Q: The target is a bacterial STAS domain-containing protein: MGPVESNTEMSIEVRNGNLHVRLQGAFGIDTAMILTSHISRRYREGSNVFIHTSGVTTVSPQSREMFQTMLGVYNLPVKHIYLMGEKGFKICHDGGRVIVRNTSGSRKKCGNSCKNCR

The starting nanobody, numbered sequentially along its chain: QVKLEESGGGLVQAGGSLRLSCAASGRTSSIILSGWFRQTPGKERELVAAINVETGSTHYADSVKGRFTISRDNAKSTVYLQMNSLKPEDTAVYYCAALYADEVKVYWGPGTQVTVSS

Modelled complex:
């Protein structure tokens, strides 16, 4: 029997020259492959990508590694890719940043490594 | 109606070689990513090799670098995995995968068994 079909929903739009991707549902291996492919085909040099994770329900352990790998496959600009929201810590790639709201409602940026945001 | 079919699997002695093929049919739009994955019982599917069809860039899992080579014949819509210096640890079901330009779904073949005896 073949692999399980993806059930993750993505919406993609450009706002102020930057790419915004909103994820809904489980973040699995298929999600990581599809997400990076969509970014690669739509990314404009010098712009930023914001991946909104508030709709993410689960993140499989292997999907983070797949996300990291696929960024390399597409040679995507890791420093321009941001994960928005708490689930971003489970997805975030090396060289990436996770942006979350603190209790005062202001946003905090994390460092070059997802581990630096502890 | 996309269909992926793997062939070339089988039983081989350690140190031997196999060449896997994956033929794609049923769709006229362009494949943008082709890859080989493998899976052992009780574990999640792992990436072995991928090729960005649009650029020709390849990527390999660390465990297979220098031993496996992915390539593609665009005229036949066929992707290959040349597996040299096989180890018992390479024993798995190997799946091909493809992503098409206008799709939000990863297509998977039914898999082919590779068994490497010591």
């Amino acid at each position: 029997m073949g692999p399980v079909e993806s059930n993750t929903e993505m919406s993609i739009e450009v706002r102020n020259g930057n790419l915004h991707v909103r994820l809904q549902g489980a973040f699995g291996i298929d999600t990581a492959m599809i997400l990076t492919s969509h970014i690669s085909r739509r990314y404009r040099e010098g712009s930023n990508v914001f991946i909104h994770t508030s709709g993410v329900t689960t993140v499989s352990p292997q999907s983070r590694e797949m996300f990291q790998t696929m960024l390399g496959v597409y040679n995507l600009p890791v420093k321009h890719i941001y994960l928005m929201g708490e689930k971003g810590f489970k997805i975030c790639h090396d060289g990436g940043r996770v942006i979350v709201r603190n209790t005062s409602g202001s946003r905090k940026k994390c460092g070059n490594s997802c581990k630096n945001c502890r | 109606q996309v269909k992926l079919e793997e062939s070339g699997g089988g039983l081989v002695q350690a140190g031997g070689s196999l060449r896997l093929s994956c033929a794609a049919s049923g769709r006229t739009s362009s494949i943008i990513l082709s890859g080989w994955f493998r899976q052992t019982p009780g574990k999640e599917r792992e990436l072995v090799a991928a090729i960005n069809v649009e650029t020709g860039s390849t990527h390999y899992a660390d465990s297979v670098k220098g031993r496996f080579t992915i390539s593609r014949d665009n005229a036949k819509s066929t992707v290959y995995l040349q597996m040299n210096s096989l180890k018992p640890e390479d024993t798995a079901v190997y799946y091909c995968a493809a992503l098409y330009a206008d799709e939000v779904k990863v297509y998977w073949g039914p898999g082919t068994q590779v068994t490497v005896s010591s």

A: All structures and outcomes here come from computed predictions of the interface, not from measurements.

Q: What does A101->V + V106->A do in the binder's CDR3?

A: The mutant ranks lower than the starting design. Binder V106 rests against target D30, M33 and I34, whereas alanine reaches only M33. Position 101 just grazes target R41 with either side chain. Reduced coverage of the target helix is the likely cost, though the substitutions are not tested separately.

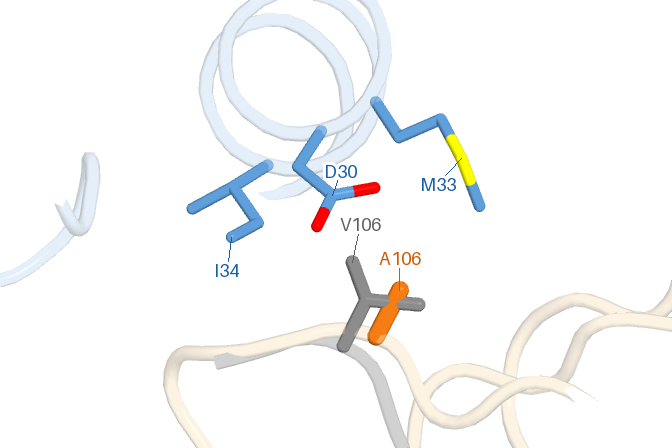
V106->A beside target D30, M33 and I34, with the old side chain gray, the new one orange and target residues blue. In every panel, a dashed line is a polar contact in that particular model; the text follows the consensus of the predictions, so the two can differ.

Q: What about L33->Y in CDR1 + E103->N in CDR3?

A: This is a far poorer predicted binder, with no reliable placement on the target. In the starting design, binder L33 lies against target M70, while E103 only brushes target H38. A bulky tyrosine may not fit near M70, but there are no dependable new contacts to confirm that.

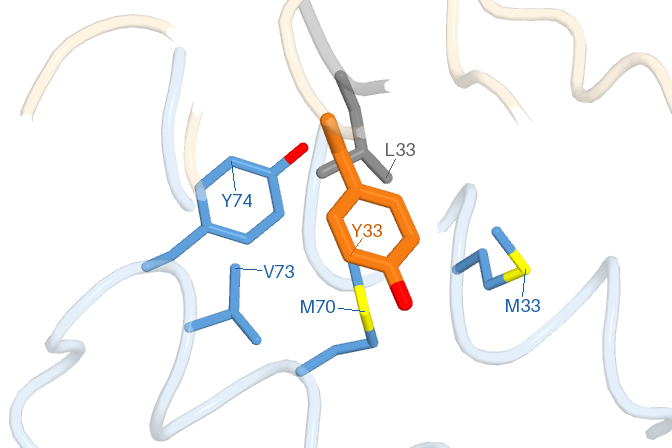
L33->Y with target M33, M70, V73 and Y74.

Q: How does L99->A + K105->R fare, both in CDR3?

A: The calculation strongly disfavors it and settles on no convincing complex. Binder L99 originally packs against target I34, and K105 forms a salt bridge with target E5. Arginine keeps the positive charge, while alanine removes most of a hydrophobic side chain, so L99->A is the likelier cause.

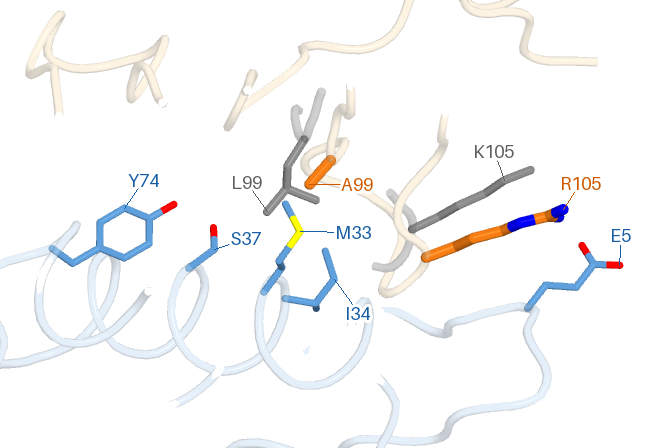
L99->A + K105->R with target E5, M33, I34 and S37.

Q: And L33->I + V106->T?

A: It ranks far lower, and its binding mode is uncertain. Isoleucine moves the branch closer to the backbone at the binder position facing target M70. Threonine is shaped like valine but brings a hydroxyl to the greasy surface of target M33 and I34. Either could be responsible.

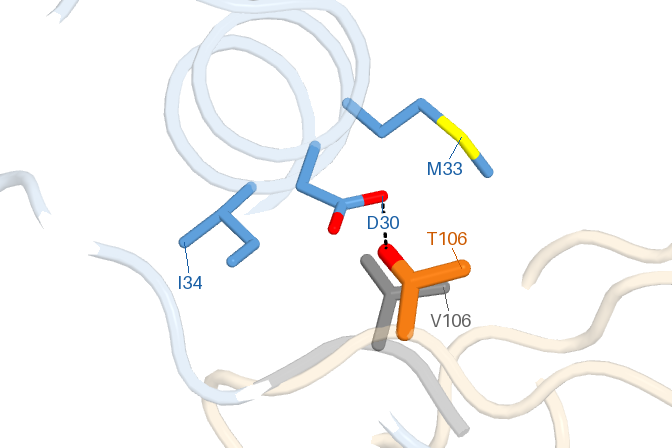
V106->T with target D30, M33 and I34.

Q: What happens with A50->G in CDR2 + A101->K?

A: The pair is strongly disfavored by the calculation. Binder K101 presses against target R41, putting like charges together where alanine made only glancing contact. Glycine at 50 also gives up a faint touch on target V73. Repulsion is a plausible explanation, although added flexibility from glycine could contribute.

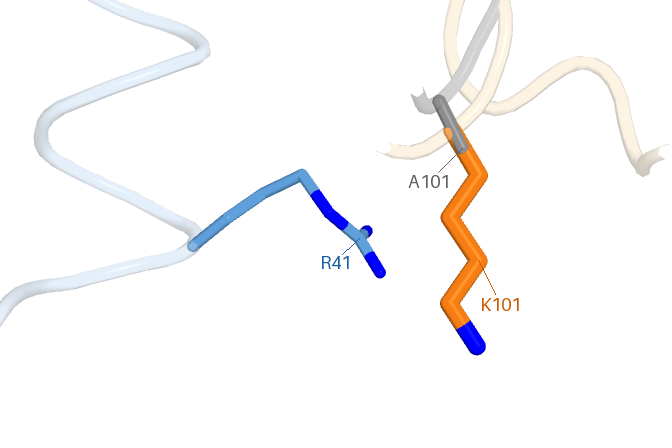
A101->K beside target R41.

Q: What does L99->R + V106->K give?

A: A much poorer predicted binder, for which no trustworthy pose emerges. The original binder residues cover target M33 and I34 between them. Long, charged replacements are probably hard to bury there, even with the acidic target D30 nearby.

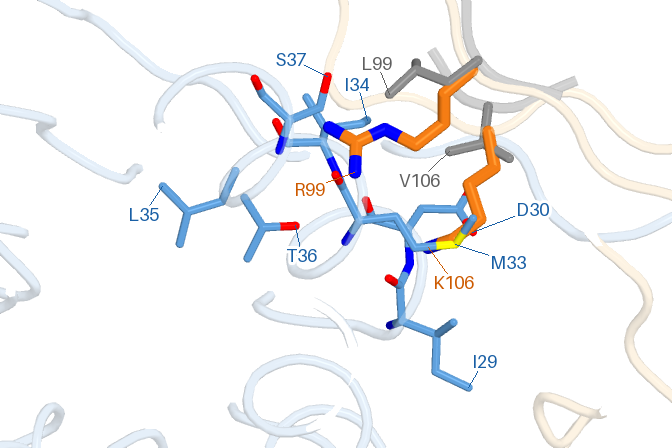
L99->R + V106->K laid onto the earlier design's pose, with target D30, M33, I34 and S37.

Q: How about E103->A + K105->I?

A: The ranking is essentially unchanged, so the starting sequence remains the working design. Binder position 103 loses its light contact with target H38. I105 cannot form the salt bridge to target E5 and merely skims target I34. That charge pair appears dispensable, perhaps because water already competes for it.

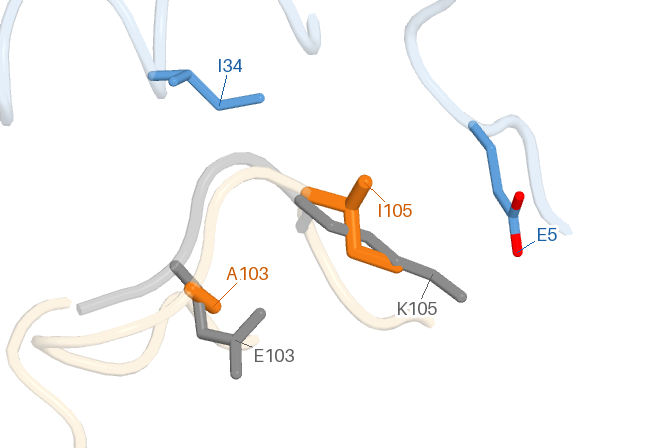
E103->A + K105->I with target E5 and I34.

Q: What comes of L33->I + V106->I?

A: This mutant ranks far lower. Binder I106 keeps valine's contacts with target D30, M33 and I34, and I33 touches target Y74 as well as M70. Elsewhere, binder N52 leaves Y74 and binder E54 loses its salt bridge to target R41, while other contacts form. These changes do not clearly explain so large a drop, but both mutants containing L33->I fare badly, which casts suspicion on it.

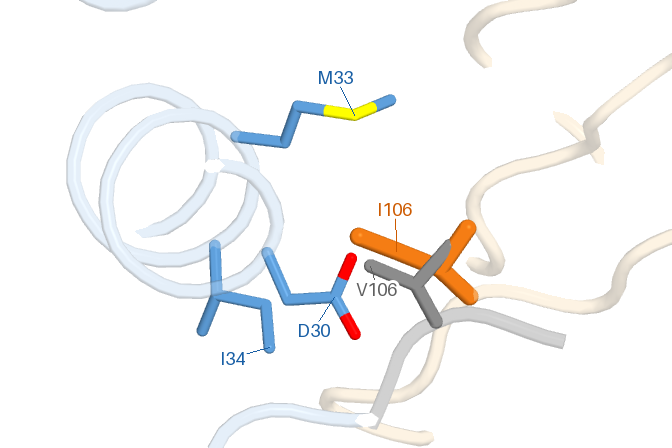
V106->I with target D30, M33 and I34.

Q: And I32->D in CDR1 + N52->K in CDR2?

A: It is a better predicted binder and becomes the working design. Binder I32 leaned on target R41, whereas aspartate hydrogen-bonds to target S37 and Y74 and packs against the tyrosine. K52 stays on Y74, as asparagine did. Binder W108 gains contact with target D30 and M33, while the E54 salt bridge and L33's packing on target M70 disappear. A carboxylate suits the hydroxyls of S37 and Y74, but the gain could come from either substitution or the wider adjustment.

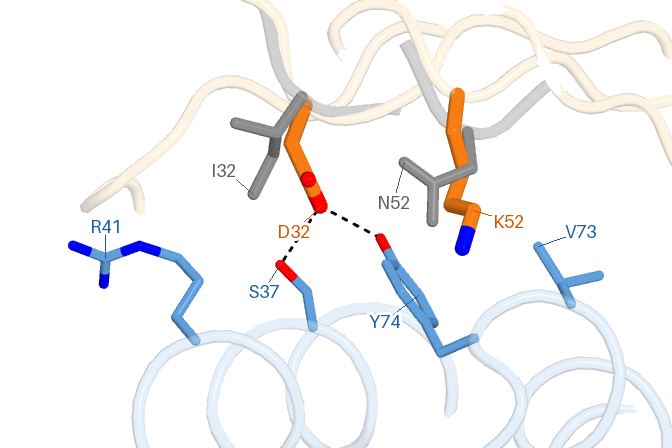
I32->D + N52->K with target S37, R41, V73 and Y74.

Q: From there, what does D32->G + K105->R do?

A: It ranks about level with the working design and is not kept. Glycine loses the hydrogen bonds to target S37 and Y74, and binder R105 only grazes target I34, as lysine does in this design. The aspartate's bonds therefore seem less important than they look.

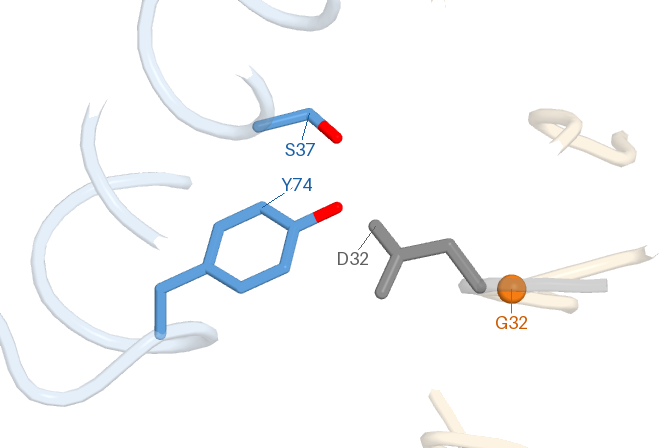
D32->G with target S37 and Y74.

Q: What about D32->L + E103->P?

A: The calculation has no real preference, so the working design stays. Binder L32 trades the hydrogen bonds for packing on target R41. Proline removes position 103's backbone hydrogen bond to target H38, while neighboring binder V104 settles against target I34 and H38. The new packing may offset the lost polar contacts.

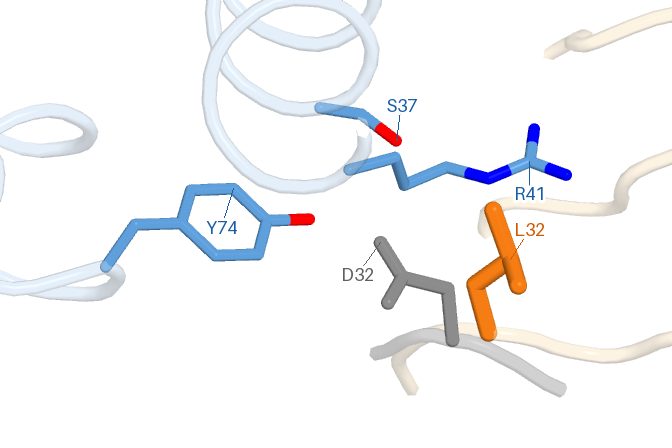
D32->L with target S37, R41 and Y74.

Q: How does L33->S + A101->V turn out?

A: The calculation favors it, and both substitutions join the working design. Binder L33 had only marginal contact with target M70, V73 and Y74, whereas serine sits against Y74 and hydrogen-bonds to it. V101 still just brushes target R41. Binder S57 also gains a hydrogen bond to the backbone of target V73, and framework L47 returns to target M66. A smaller residue at 33 may let the surfaces fit better, though its effect is not isolated.

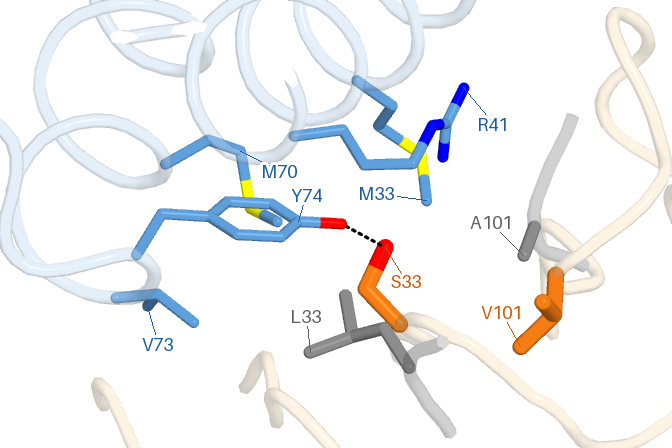
L33->S + A101->V with target R41, M70, V73 and Y74.

Q: What is the result of S57->F + H59->Y in CDR2?

A: The mutant ranks far below the working design. Phenylalanine packs on target V73 but cannot make serine's hydrogen bond to its backbone. Tyrosine keeps histidine's contact with target T69 and extends to V73. Meanwhile, binder S33 loses packing on target Y74, and binder L99 on target M33. The larger rings may disturb the fit elsewhere.

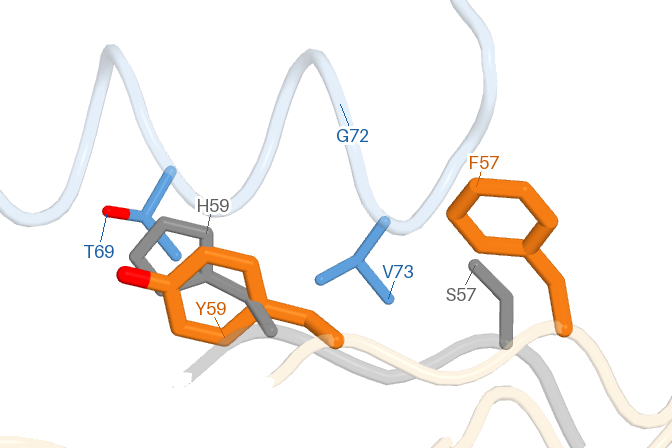
S57->F + H59->Y with target T69, G72 and V73.

Q: And D32->A + H59->W?

A: Predicted binding is much poorer. Alanine gives up the contacts with target S37 and Y74. Tryptophan spans target T69 and V73, but binder S57 loses its bond to the V73 backbone and binder L47 leaves target M66. Since glycine and leucine were tolerated at 32, the bulk at 59 is the stronger suspect.

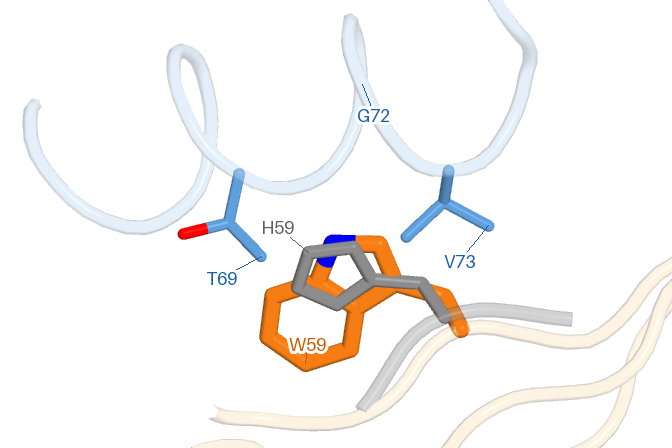
H59->W with target T69, G72 and V73, the old binder laid onto the new pose.

Q: What does S33->N + S34->L do in CDR1?

A: It is heavily disfavored by the calculation. Binder N33 still hydrogen-bonds to target Y74 but no longer packs against it. Binder S34 lightly touched target M33, while leucine finds no stable target contact. The bond from binder S57 to target V73 also goes. Larger side chains here may shift the loop, and keeping the bond to Y74 is evidently not enough.

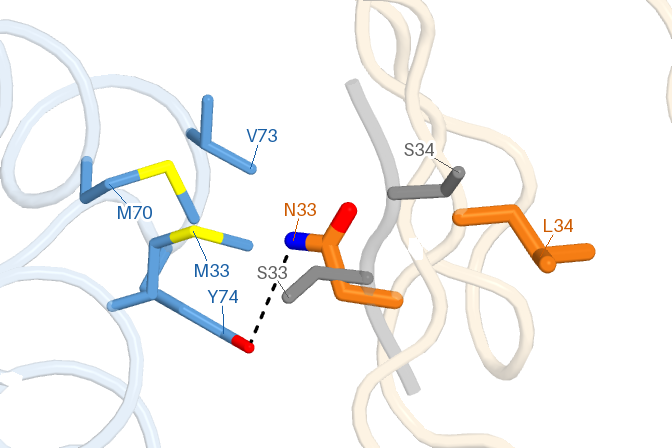
S33->N + S34->L with target M33, M70, V73 and Y74.

Q: How about L99->I + V104->L?

A: It ranks much the same and is not carried forward. Binder I99 keeps leucine's contacts with target M33 and I34 and adds S37. L104 packs on target M10 and H38, where valine only skimmed I34 and H38. The pose shifts, costing binder S57 its bond to target V73, so gains and losses may cancel. Position 99 seems to accept another hydrophobic residue of similar size.

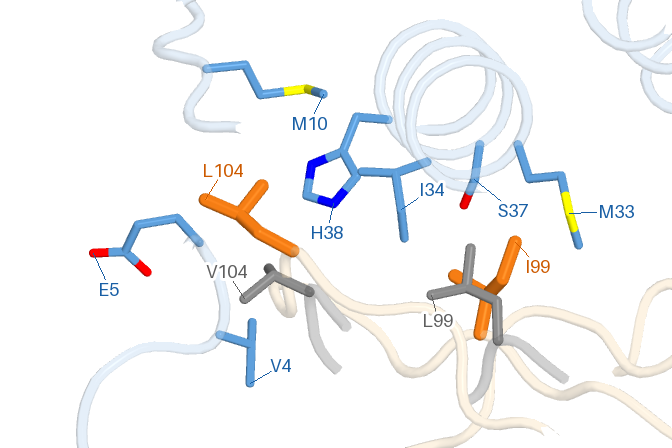
L99->I + V104->L with target M10, M33, I34, S37 and H38.

Q: What happens with S57->N + Y100->F?

A: This mutant ranks higher and becomes the working design. Binder N57 preserves the hydrogen bond to the backbone of target V73 and adds packing against that residue, combining what serine and phenylalanine each offered. CDR3 position 100 has no persistent target contact before or after. Asparagine is the more visible explanation, but an indirect effect of F100 remains possible.

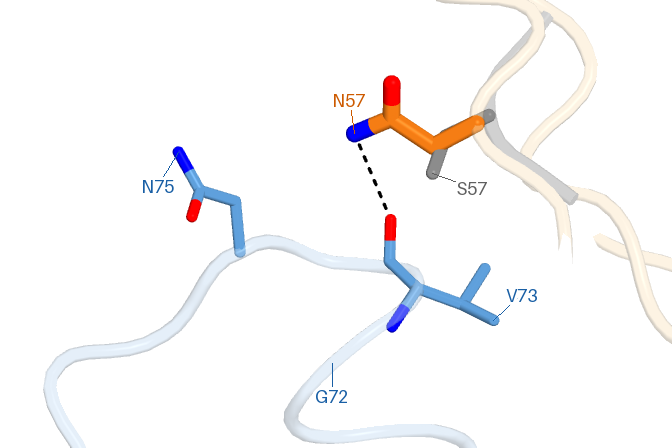
S57->N with target G72, V73 and N75.

Q: And D32->L + K52->T?

A: It is a poorer predicted binder. Binder L32 only grazes target S37, R41 and Y74, while T52 retains lysine's contacts with target V73 and Y74. Binder S33 loses both its bond and its packing to Y74, and new hydrogen bonds from binder E54 and T55 to the target apparently do not compensate. D32->L was tolerated earlier, so K52->T or the changed surroundings may account for the drop.

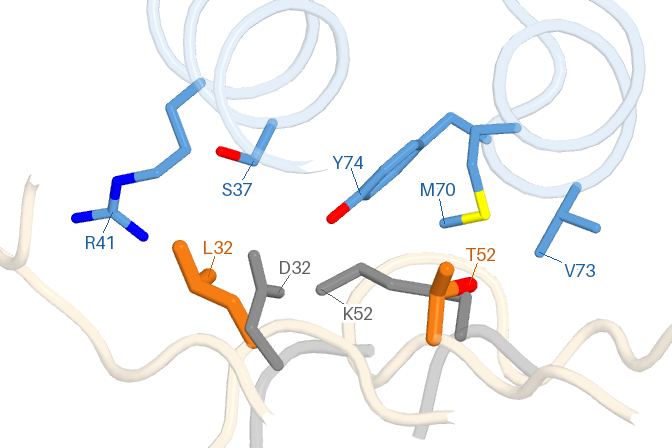
D32->L + K52->T with target S37, R41, V73 and Y74.

Q: What does S33->A + V104->S do?

A: The ranking hardly moves, and the working design is retained. Binder A33 still packs on target Y74 without the hydrogen bond. S104 hydrogen-bonds to target H38, and the backbone of binder V101 bonds to target R41. Small size may matter more than the hydroxyl at 33, although these new bonds could mask a loss.

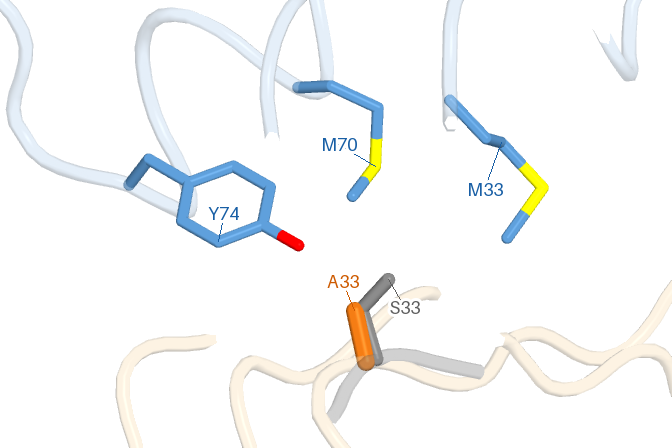
S33->A with target M33, M70 and Y74.

Q: Which design is best overall?

A: The one carrying I32->D + L33->S + N52->K + S57->N + Y100->F + A101->V. It is a far better predicted binder than the start, with a confidently modelled interface.

Its sequence is: QVKLEESGGGLVQAGGSLRLSCAASGRTSSIDSSGWFRQTPGKERELVAAIKVETGNTHYADSVKGRFTISRDNAKSTVYLQMNSLKPEDTAVYYCAALFVDEVKVYWGPGTQVTVSS

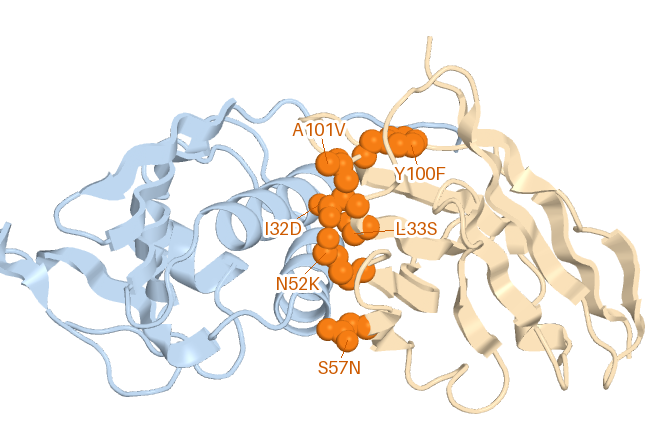
The final complex, with the target pale blue, the binder pale orange and side chains that differ from the start as orange spheres.

Q: What does this target want from a binder?

A: The predictions favor hydrophobic coverage of target M33 and I34, using leucine or isoleucine at binder position 99 and valine at 106. The binder's framework extends that surface, with F37 on target I29 and M66, L47 on M66 and T69, and W108 on P3, I29 and D30. Those framework positions were never varied.

Around target V73 and Y74, the predictions favor a small serine or alanine at binder 33, lysine at 52, and asparagine at 57, which both packs and bonds to the target backbone. Binder H59 suits target T69. Aspartate at binder 32 pairs with target S37 and Y74 but appears replaceable, and binder 103 to 105 tolerate varied side chains.

The calculation disfavors mutants with alanine or charged residues at binder 99 or 106, threonine or isoleucine at 106, lysine at 101 beside target R41, or larger residues at 33, 34 and 59, as well as phenylalanine at 57. Because the substitutions all come in pairs, these preferences are inferences about each position.